# Nanobody replacements against a DUF2203 family protein

Target, a DUF2203 family protein from Actinomycetota: MSEEEEKPIRHFSAEEANALLPSVAPLVEELRDAHALMEERQDEVTESIPTNGGGAVHREFREATSRAAKALGGLEELGLVVRDPSSGLVDFPAVREGQEVFLCWRLGEPSVAWFHPPETGFAGREPL

Starting nanobody: EVQLVESGGGLVQAGGSLRLSCVASGITYKLLRIAWYRQPPGNERDWVATILFGIANYADSVKGRFTVSRDNAKNTLYLQMNSLEPEDTATYYCWDRQLRIWGQGTLVTVSS

The two are predicted to dock like this:
Amino acid sequence: MSEEEEKPIRHFSAEEANALLPSVAPLVEELRDAHALMEERQDEVTESIPTNGGGAVHREFREATSRAAKALGGLEELGLVVRDPSSGLVDFPAVREGQEVFLCWRLGEPSVAWFHPPETGFAGREPL
Amino acid sequence: EVQLVESGGGLVQAGGSLRLSCVASGITYKLLRIAWYRQPPGNERDWVATILFGIANYADSVKGRFTVSRDNAKNTLYLQMNSLEPEDTATYYCWDRQLRIWGQGTLVTVSS
Repeated sequence: MSEEEEKPIRHFSAEEANALLPSVAPLVEELRDAHALMEERQDEVTESIPTNGGGAVHREFREATSRAAKALGGLEELGLVVRDPSSGLVDFPAVREGQEVFLCWRLGEPSVAWFHPPETGFAGREPL
Repeated sequence: EVQLVESGGGLVQAGGSLRLSCVASGITYKLLRIAWYRQPPGNERDWVATILFGIANYADSVKGRFTVSRDNAKNTLYLQMNSLEPEDTATYYCWDRQLRIWGQGTLVTVSS
């Protein structure tokens, strides 16, 4: 258990990140979809009159949460950092000119073509 | 750099309460999966609780006594510890799964 938590951060080249997109994109899509359903059901669970914990809305919430957790875990095993499940925004840890940066990709973009330093995020990303 | 700093530890009598904080700095995004671990003296780190997508899960040994919450505006994770027992004595750490960073820890000592 603790060994997984202490694995070194995988650093990606742009070429490696782009080669991984066919594996990454489906997971990001699943995460976005599951997360959206989770949020929708969370609102319904919060607004319902509590009668028991076994209703259909509660089961759907648990199922959506499990799907989201699995998709997130798959991305984490590949070495990615998920930034925003709703928009499908992920970062690939990288090194550029001796500096730790992130290669930035959002669901729907044709390739990994941007980077940013850790402190600026998506809003400060620059073309590779 | 992203850093996690725990605080709020101290000496407390059995049956008492403490609230620990974990402050994240250098972060521009909400952390999605953050956990509390503890390391009793002379033992390995044990999982205590995790927040994933704002939903908390707990180890059986603390369920019902410990509560995790988060203040996103302050980038702070809390661990409310009630009904403390001497077996809860440990250094408590927060951990970010995705960035694989640990805080430095905060010591909790529960006396009988």

The site combines a helical face, strand residues and the target's N-terminal stretch. Initially, the binder's CDR2 meets the helices around target L72, CDR1 and CDR3 converge on target E76 and V82, and CDR3 also reaches target E5, K7 and P8.

Numbering is sequential along each chain, not by an antibody scheme, and replacements are always in the binder. All structures and outcomes here come from computer prediction rather than laboratory measurement.

## R33->K and L52->M

Q: How do R33->K and L52->M compare with the starting design?

A: Predicted affinity decreases sharply, and no reliable pose emerges. R33 had a salt bridge with target E76, while L52 only grazed target A69 and L72. Lysine keeps the charge but may not reproduce arginine's geometry; either replacement could be responsible.

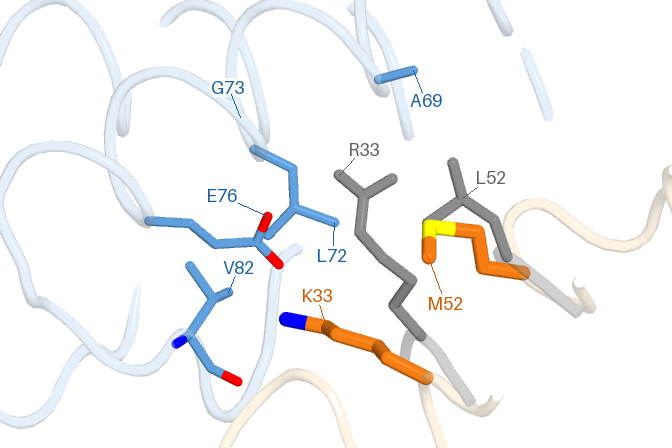
R33->K and L52->M overlaid on the earlier pose near target L72 and E76, with old side chains gray, new ones orange and target residues blue. Throughout, dashed lines are the polar contacts of just the one model drawn; some don't hold up in repeat predictions, and the text doesn't count them.

## K30->E and R33->H

Q: What happens with K30->E and R33->H?

A: Predicted affinity increases, making this the running best. H33 trades the salt bridge for a hydrogen bond and packing with target E76, and binder L99 gains target F102. Position 30 has no lasting contact either way. Histidine's compact ring may fit well, but neither replacement is isolated.

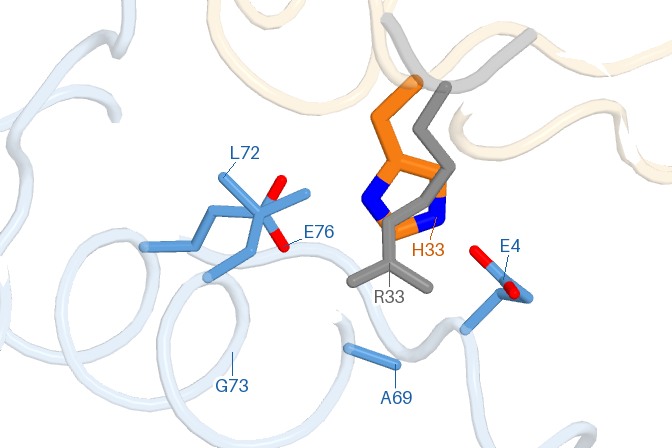
R33->H beside target L72 and E76.

## L52->F, R97->S and R100->I

Q: What follows from L52->F, R97->S and R100->I?

A: A large decrease in predicted affinity, with placement uncertain. L52 lay against target A69 and L72, R97 paired with target E76, and R100 hydrogen-bonded to the target K7 backbone. Removing both arginines plausibly hurts beside this acidic surface, and phenylalanine may crowd the helix.

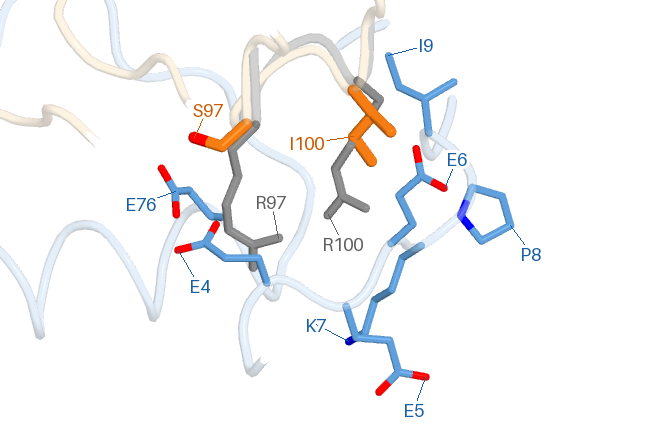
R100->I and R97->S overlaid on the earlier pose near target K7, I9 and E76.

## Y29->D

Q: How does Y29->D fare?

A: Predicted affinity increases, and D29 joins the running best. Tyrosine touched target R83, L89 and G121 and hydrogen-bonded to the F122 backbone. Aspartate forms a salt bridge with target R83, while binder I27 and T28 gain target P118. These gains apparently outweigh the like charge of nearby target D91.

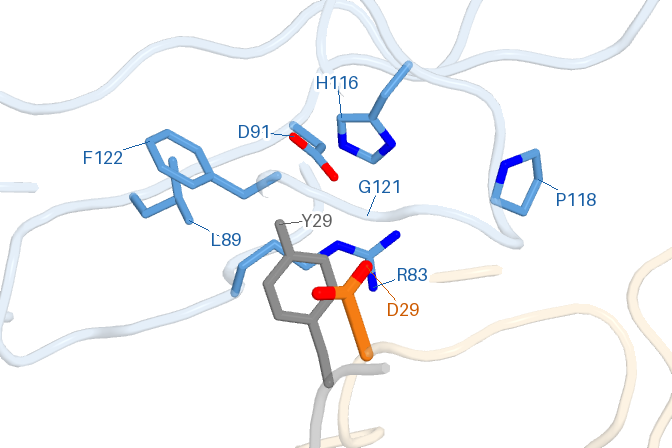
Y29->D among target R83, L89 and D91.

## T28->V and R100->M

Q: What do T28->V and R100->M do?

A: Predicted affinity decreases steeply, leaving no trustworthy pose. T28 touched target E119 and shared a backbone hydrogen bond with P118. R100 formed a salt bridge with target E4, which methionine cannot make. Losing either polar side chain might matter.

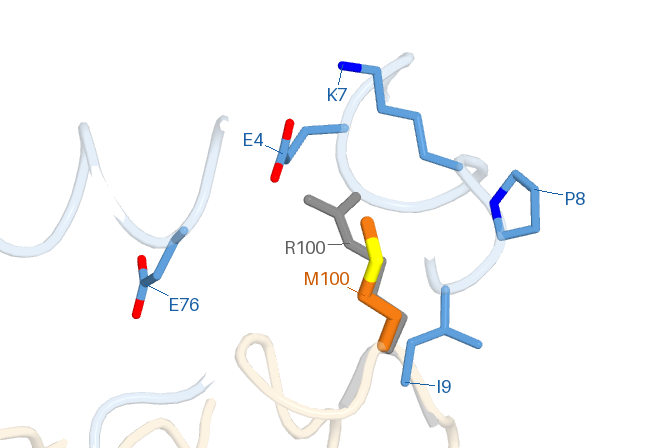
R100->M overlaid on the earlier pose near target E4, K7 and I9.

## I27->F, L52->D and I55->V

Q: What results from I27->F, L52->D and I55->V?

A: Predicted affinity decreases greatly, and the pose is unresolved. The original residues rested on target P118, L72 and F61, respectively. Placing aspartate against a leucine is a plausible cost, though the size changes may contribute.

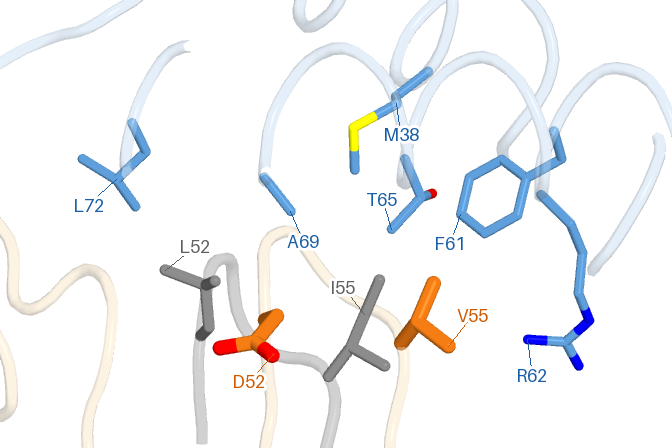
I55->V and L52->D near target F61, A69 and L72.

## T28->Q, F53->M and I55->L

Q: How do T28->Q, F53->M and I55->L perform?

A: Predicted affinity increases, and all three enter the running best. Q28 keeps the backbone bond to target P118 and touches T120 instead of E119. M53 retains target H35, A68 and L72 but gives up L31 and M38. L55 extends from target F61 to M38 and T65. Nonpolar packing may be better distributed, though credit cannot be divided.

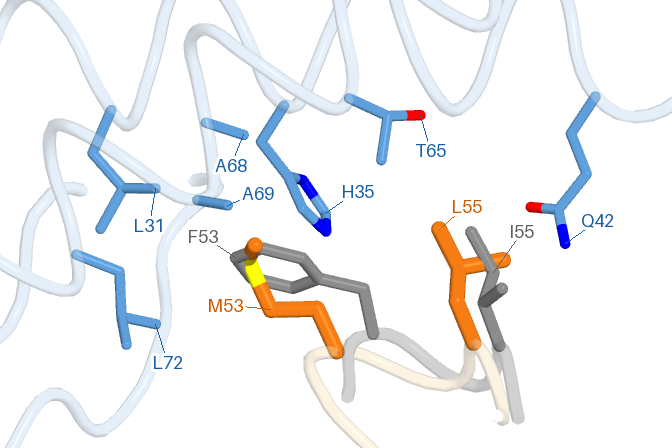
F53->M and I55->L beside target H35, T65, A68 and L72.

## G26->L, R97->K and L99->D

Q: What is the effect of G26->L, R97->K and L99->D?

A: Predicted affinity decreases substantially, and the pose shifts. L26 loses glycine's backbone bond to target E119, and K97 loses the salt bridge to target E4. D99 pairs with target R83 but abandons V81 and F102. The new charge pair seemingly cannot repay these losses.

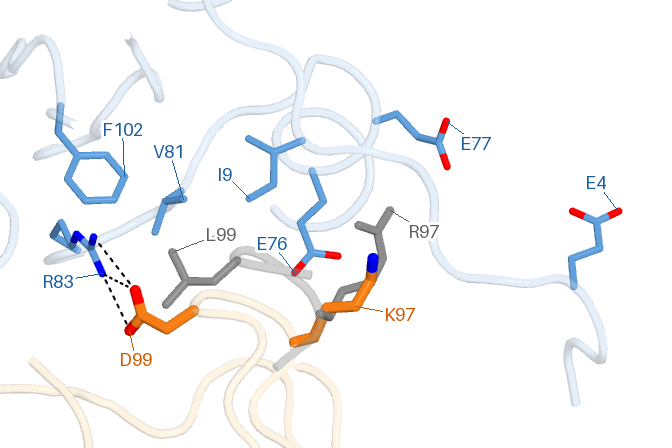
L99->D and R97->K near target E4, V81, R83 and F102.

## Q28->K

Q: Where does Q28->K leave the design?

A: Predicted affinity is essentially unchanged, so Q28 stays. Lysine keeps target P118 and T120 and adds contact with E119 and G121. The shared backbone bond to P118 may matter more than the side chain's extra reach.

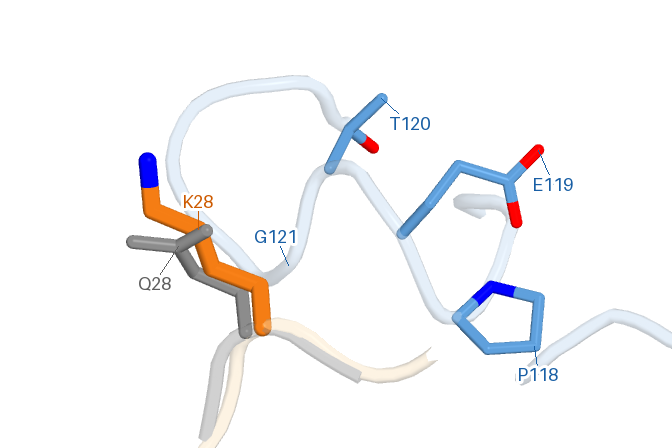
Q28->K beside target P118, E119 and T120.

## R97->K

Q: What does R97->K do alone?

A: Predicted affinity holds steady, and R97 is kept. Lysine loses contact with target E76 but preserves the E4 salt bridge, suggesting that either positive side chain serves. This points to G26->L or L99->D in the earlier combination.

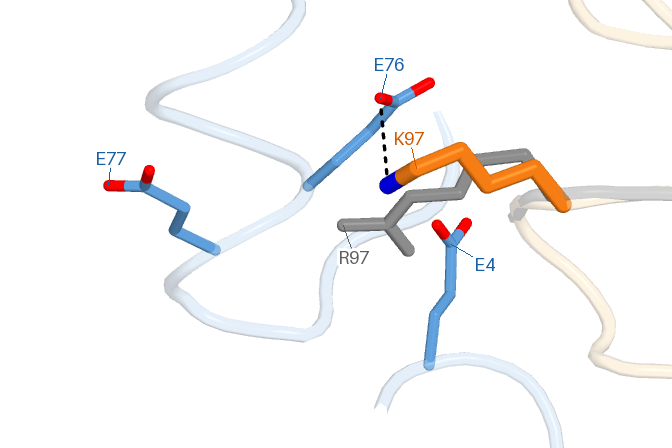
R97->K near target E4 and E76.

## W95->Y, R97->H and Q98->L

Q: What comes of W95->Y, R97->H and Q98->L?

A: Predicted affinity decreases heavily, with a different pose. Y95 and H97 lose their predecessors' hold on target E5 and E4. L98 touches target L72 and E76 but cannot make glutamine's hydrogen bonds to E76 and the V82 backbone. Together, these losses probably unseat CDR3.

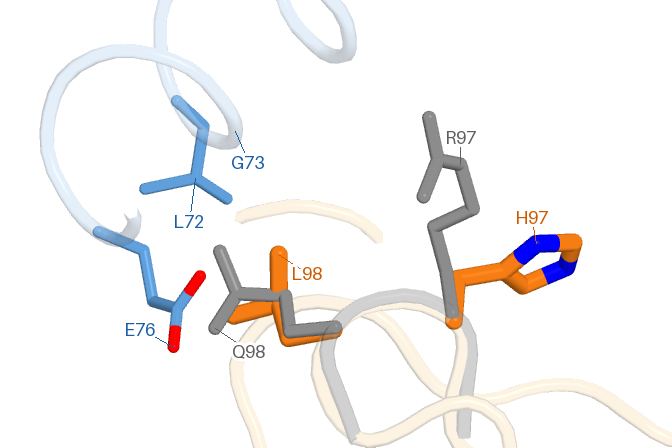
Q98->L and R97->H near target L72 and E76, with the old binder overlaid on the new pose.

## L52->I and Q98->Y

Q: How does the design respond to L52->I and Q98->Y?

A: With a large decrease in predicted affinity and no dependable pose. Isoleucine branches differently where leucine met target A69 and L72. Tyrosine may be too bulky for glutamine's place between target E76 and V82.

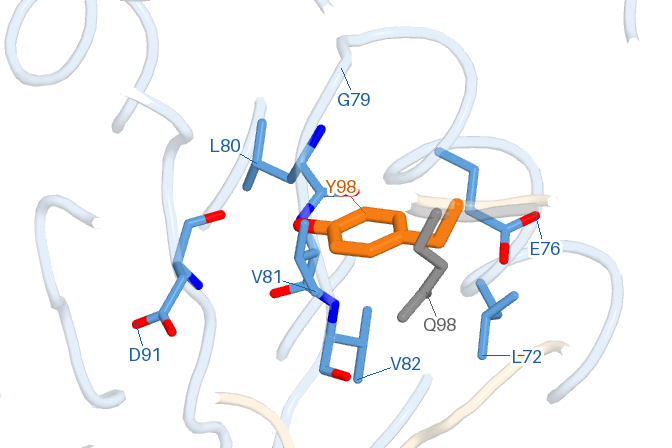
Q98->Y overlaid on the earlier pose near target E76, V81 and V82.

## L52->M and Q98->Y

Q: What about L52->M with Q98->Y?

A: Predicted affinity decreases drastically, and placement is again uncertain. Methionine offers target A69 and L72 a flexible partner, but glutamine's hydrogen-bonding amide is still missing. Tyrosine is the common suspect, although position 52 changes in both variants.

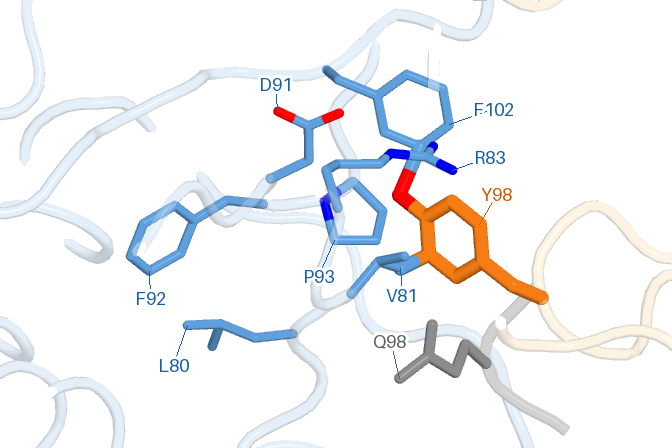
Q98->Y near target V81, R83 and F102.

## R100->K

Q: What happens with R100->K?

A: Predicted affinity barely moves, and R100 remains. Arginine lay along target K7 and I9; lysine keeps I9 and hydrogen-bonds to the target E4 backbone. Either long, positive side chain appears suitable.

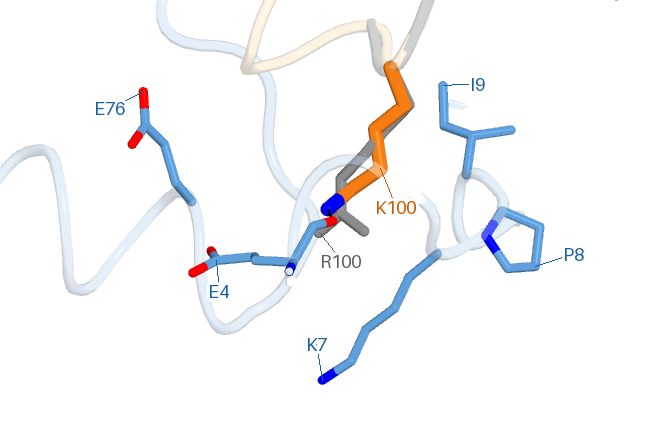
R100->K beside target E4, K7 and I9.

## L32->A and R97->V

Q: How do L32->A and R97->V fare?

A: There is a large decrease in predicted affinity. Leucine covered target V82 and P85, whereas alanine only brushes V82. Valine loses arginine's salt bridge to target E4 and scarcely reaches E76. Both the lost nonpolar contact and the lost charge could contribute.

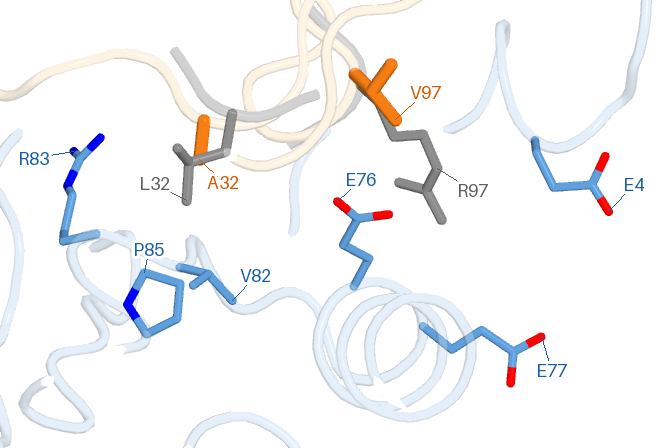
R97->V and L32->A near target E4, E76, V82 and P85.

## D29->A and Q98->N

Q: What follows from D29->A and Q98->N?

A: Predicted affinity decreases sharply, without a credible pose. Alanine cannot form aspartate's salt bridge with target R83. Asparagine keeps an amide but may be too short to link target E76 and V82 as glutamine did.

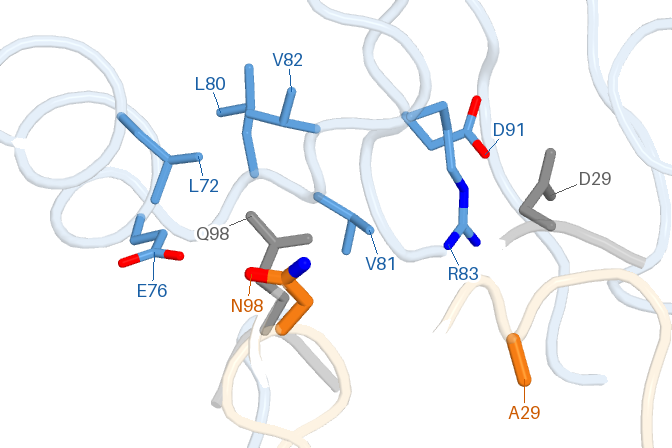
Q98->N and D29->A overlaid on the earlier pose near target E76, V82 and R83.

## G26->Y, L32->W and H33->N

Q: What do G26->Y, L32->W and H33->N do?

A: Predicted affinity decreases greatly as the pose moves. Y26 touches target P118 instead of bonding to the E119 backbone, W32 loses target V82 and P85, and N33 loses the hydrogen bond to target E76. Binder D29 also loses its salt bridge. The bulky rings may displace CDR1.

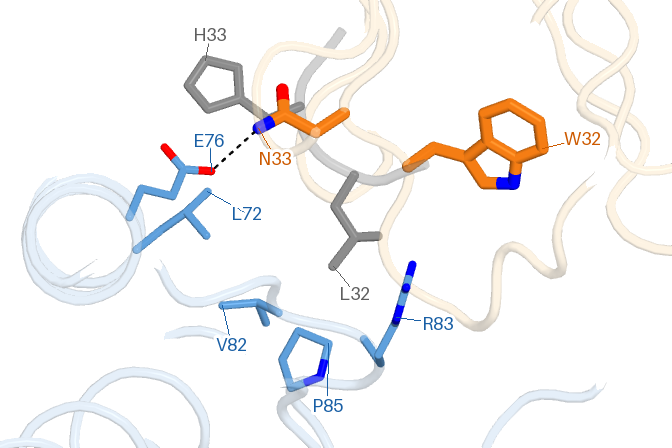
H33->N and L32->W near target E76, V82 and P85.

## L55->M

Q: How does L55->M compare?

A: Predicted affinity stays about level, so L55 is retained. Methionine keeps target M38 and F61 but loses T65, while binder R97 gains a salt bridge to target E76. This patch seems to accept either nonpolar side chain.

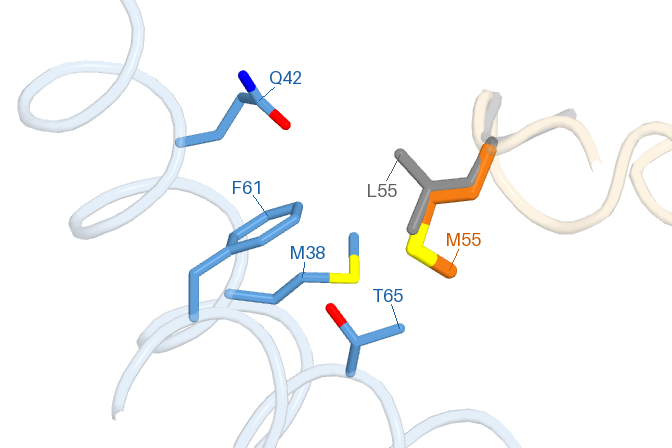
L55->M beside target M38, F61 and T65.

## L52->Y, L55->G and R97->Y

Q: What results from L52->Y, L55->G and R97->Y?

A: Predicted affinity decreases steeply, and no convincing pose is found. Y52 may crowd target A69 and L72, G55 has no side chain for target M38 and F61, and Y97 lacks the charge that paired with target E4. Their separate effects are unknown.

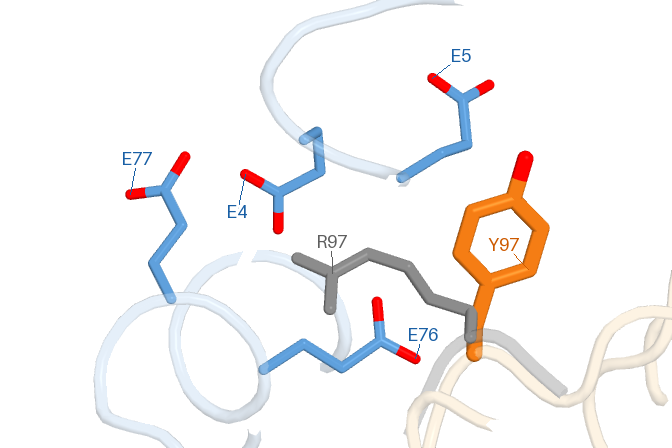
R97->Y overlaid on the earlier pose near target E4 and E76.

## The overall best design

The best design carries T28->Q, Y29->D, K30->E, R33->H, F53->M and I55->L. Its modelled interface is confident, and predicted affinity increases greatly over the start.

Final sequence: EVQLVESGGGLVQAGGSLRLSCVASGIQDELLHIAWYRQPPGNERDWVATILMGLANYADSVKGRFTVSRDNAKNTLYLQMNSLEPEDTATYYCWDRQLRIWGQGTLVTVSS

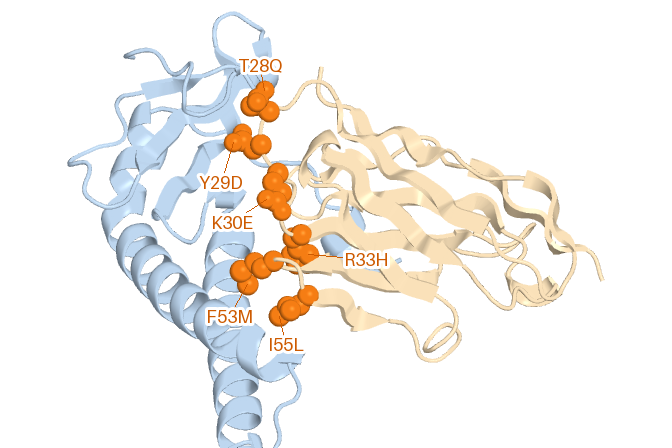
The final complex, with the target pale blue, the binder pale orange and side chains differing from the start as orange spheres.

## What this target wants

In CDR1, the predictions favor aspartate at 29 facing target R83, leucine at 32 on target V82 and P85, and histidine at 33 beside target E76. Binder G26 and glutamine or lysine at 28 supply backbone bonds to target E119 and P118.

In CDR2, they favor medium-sized nonpolar side chains against the target's helices: L52, M53, and leucine or methionine at 55. In CDR3, they favor W95 on target E5, Q98 linking target E76 and V82, L99 on target V81 and F102, and arginine or lysine at 97 and 100.

They disfavor enlarging binder G26, resizing L32, replacing L52 or Q98, making L99 acidic, and removing the charge at 29, 97 or 100. These warnings all come from combined replacements, so each is less certain individually.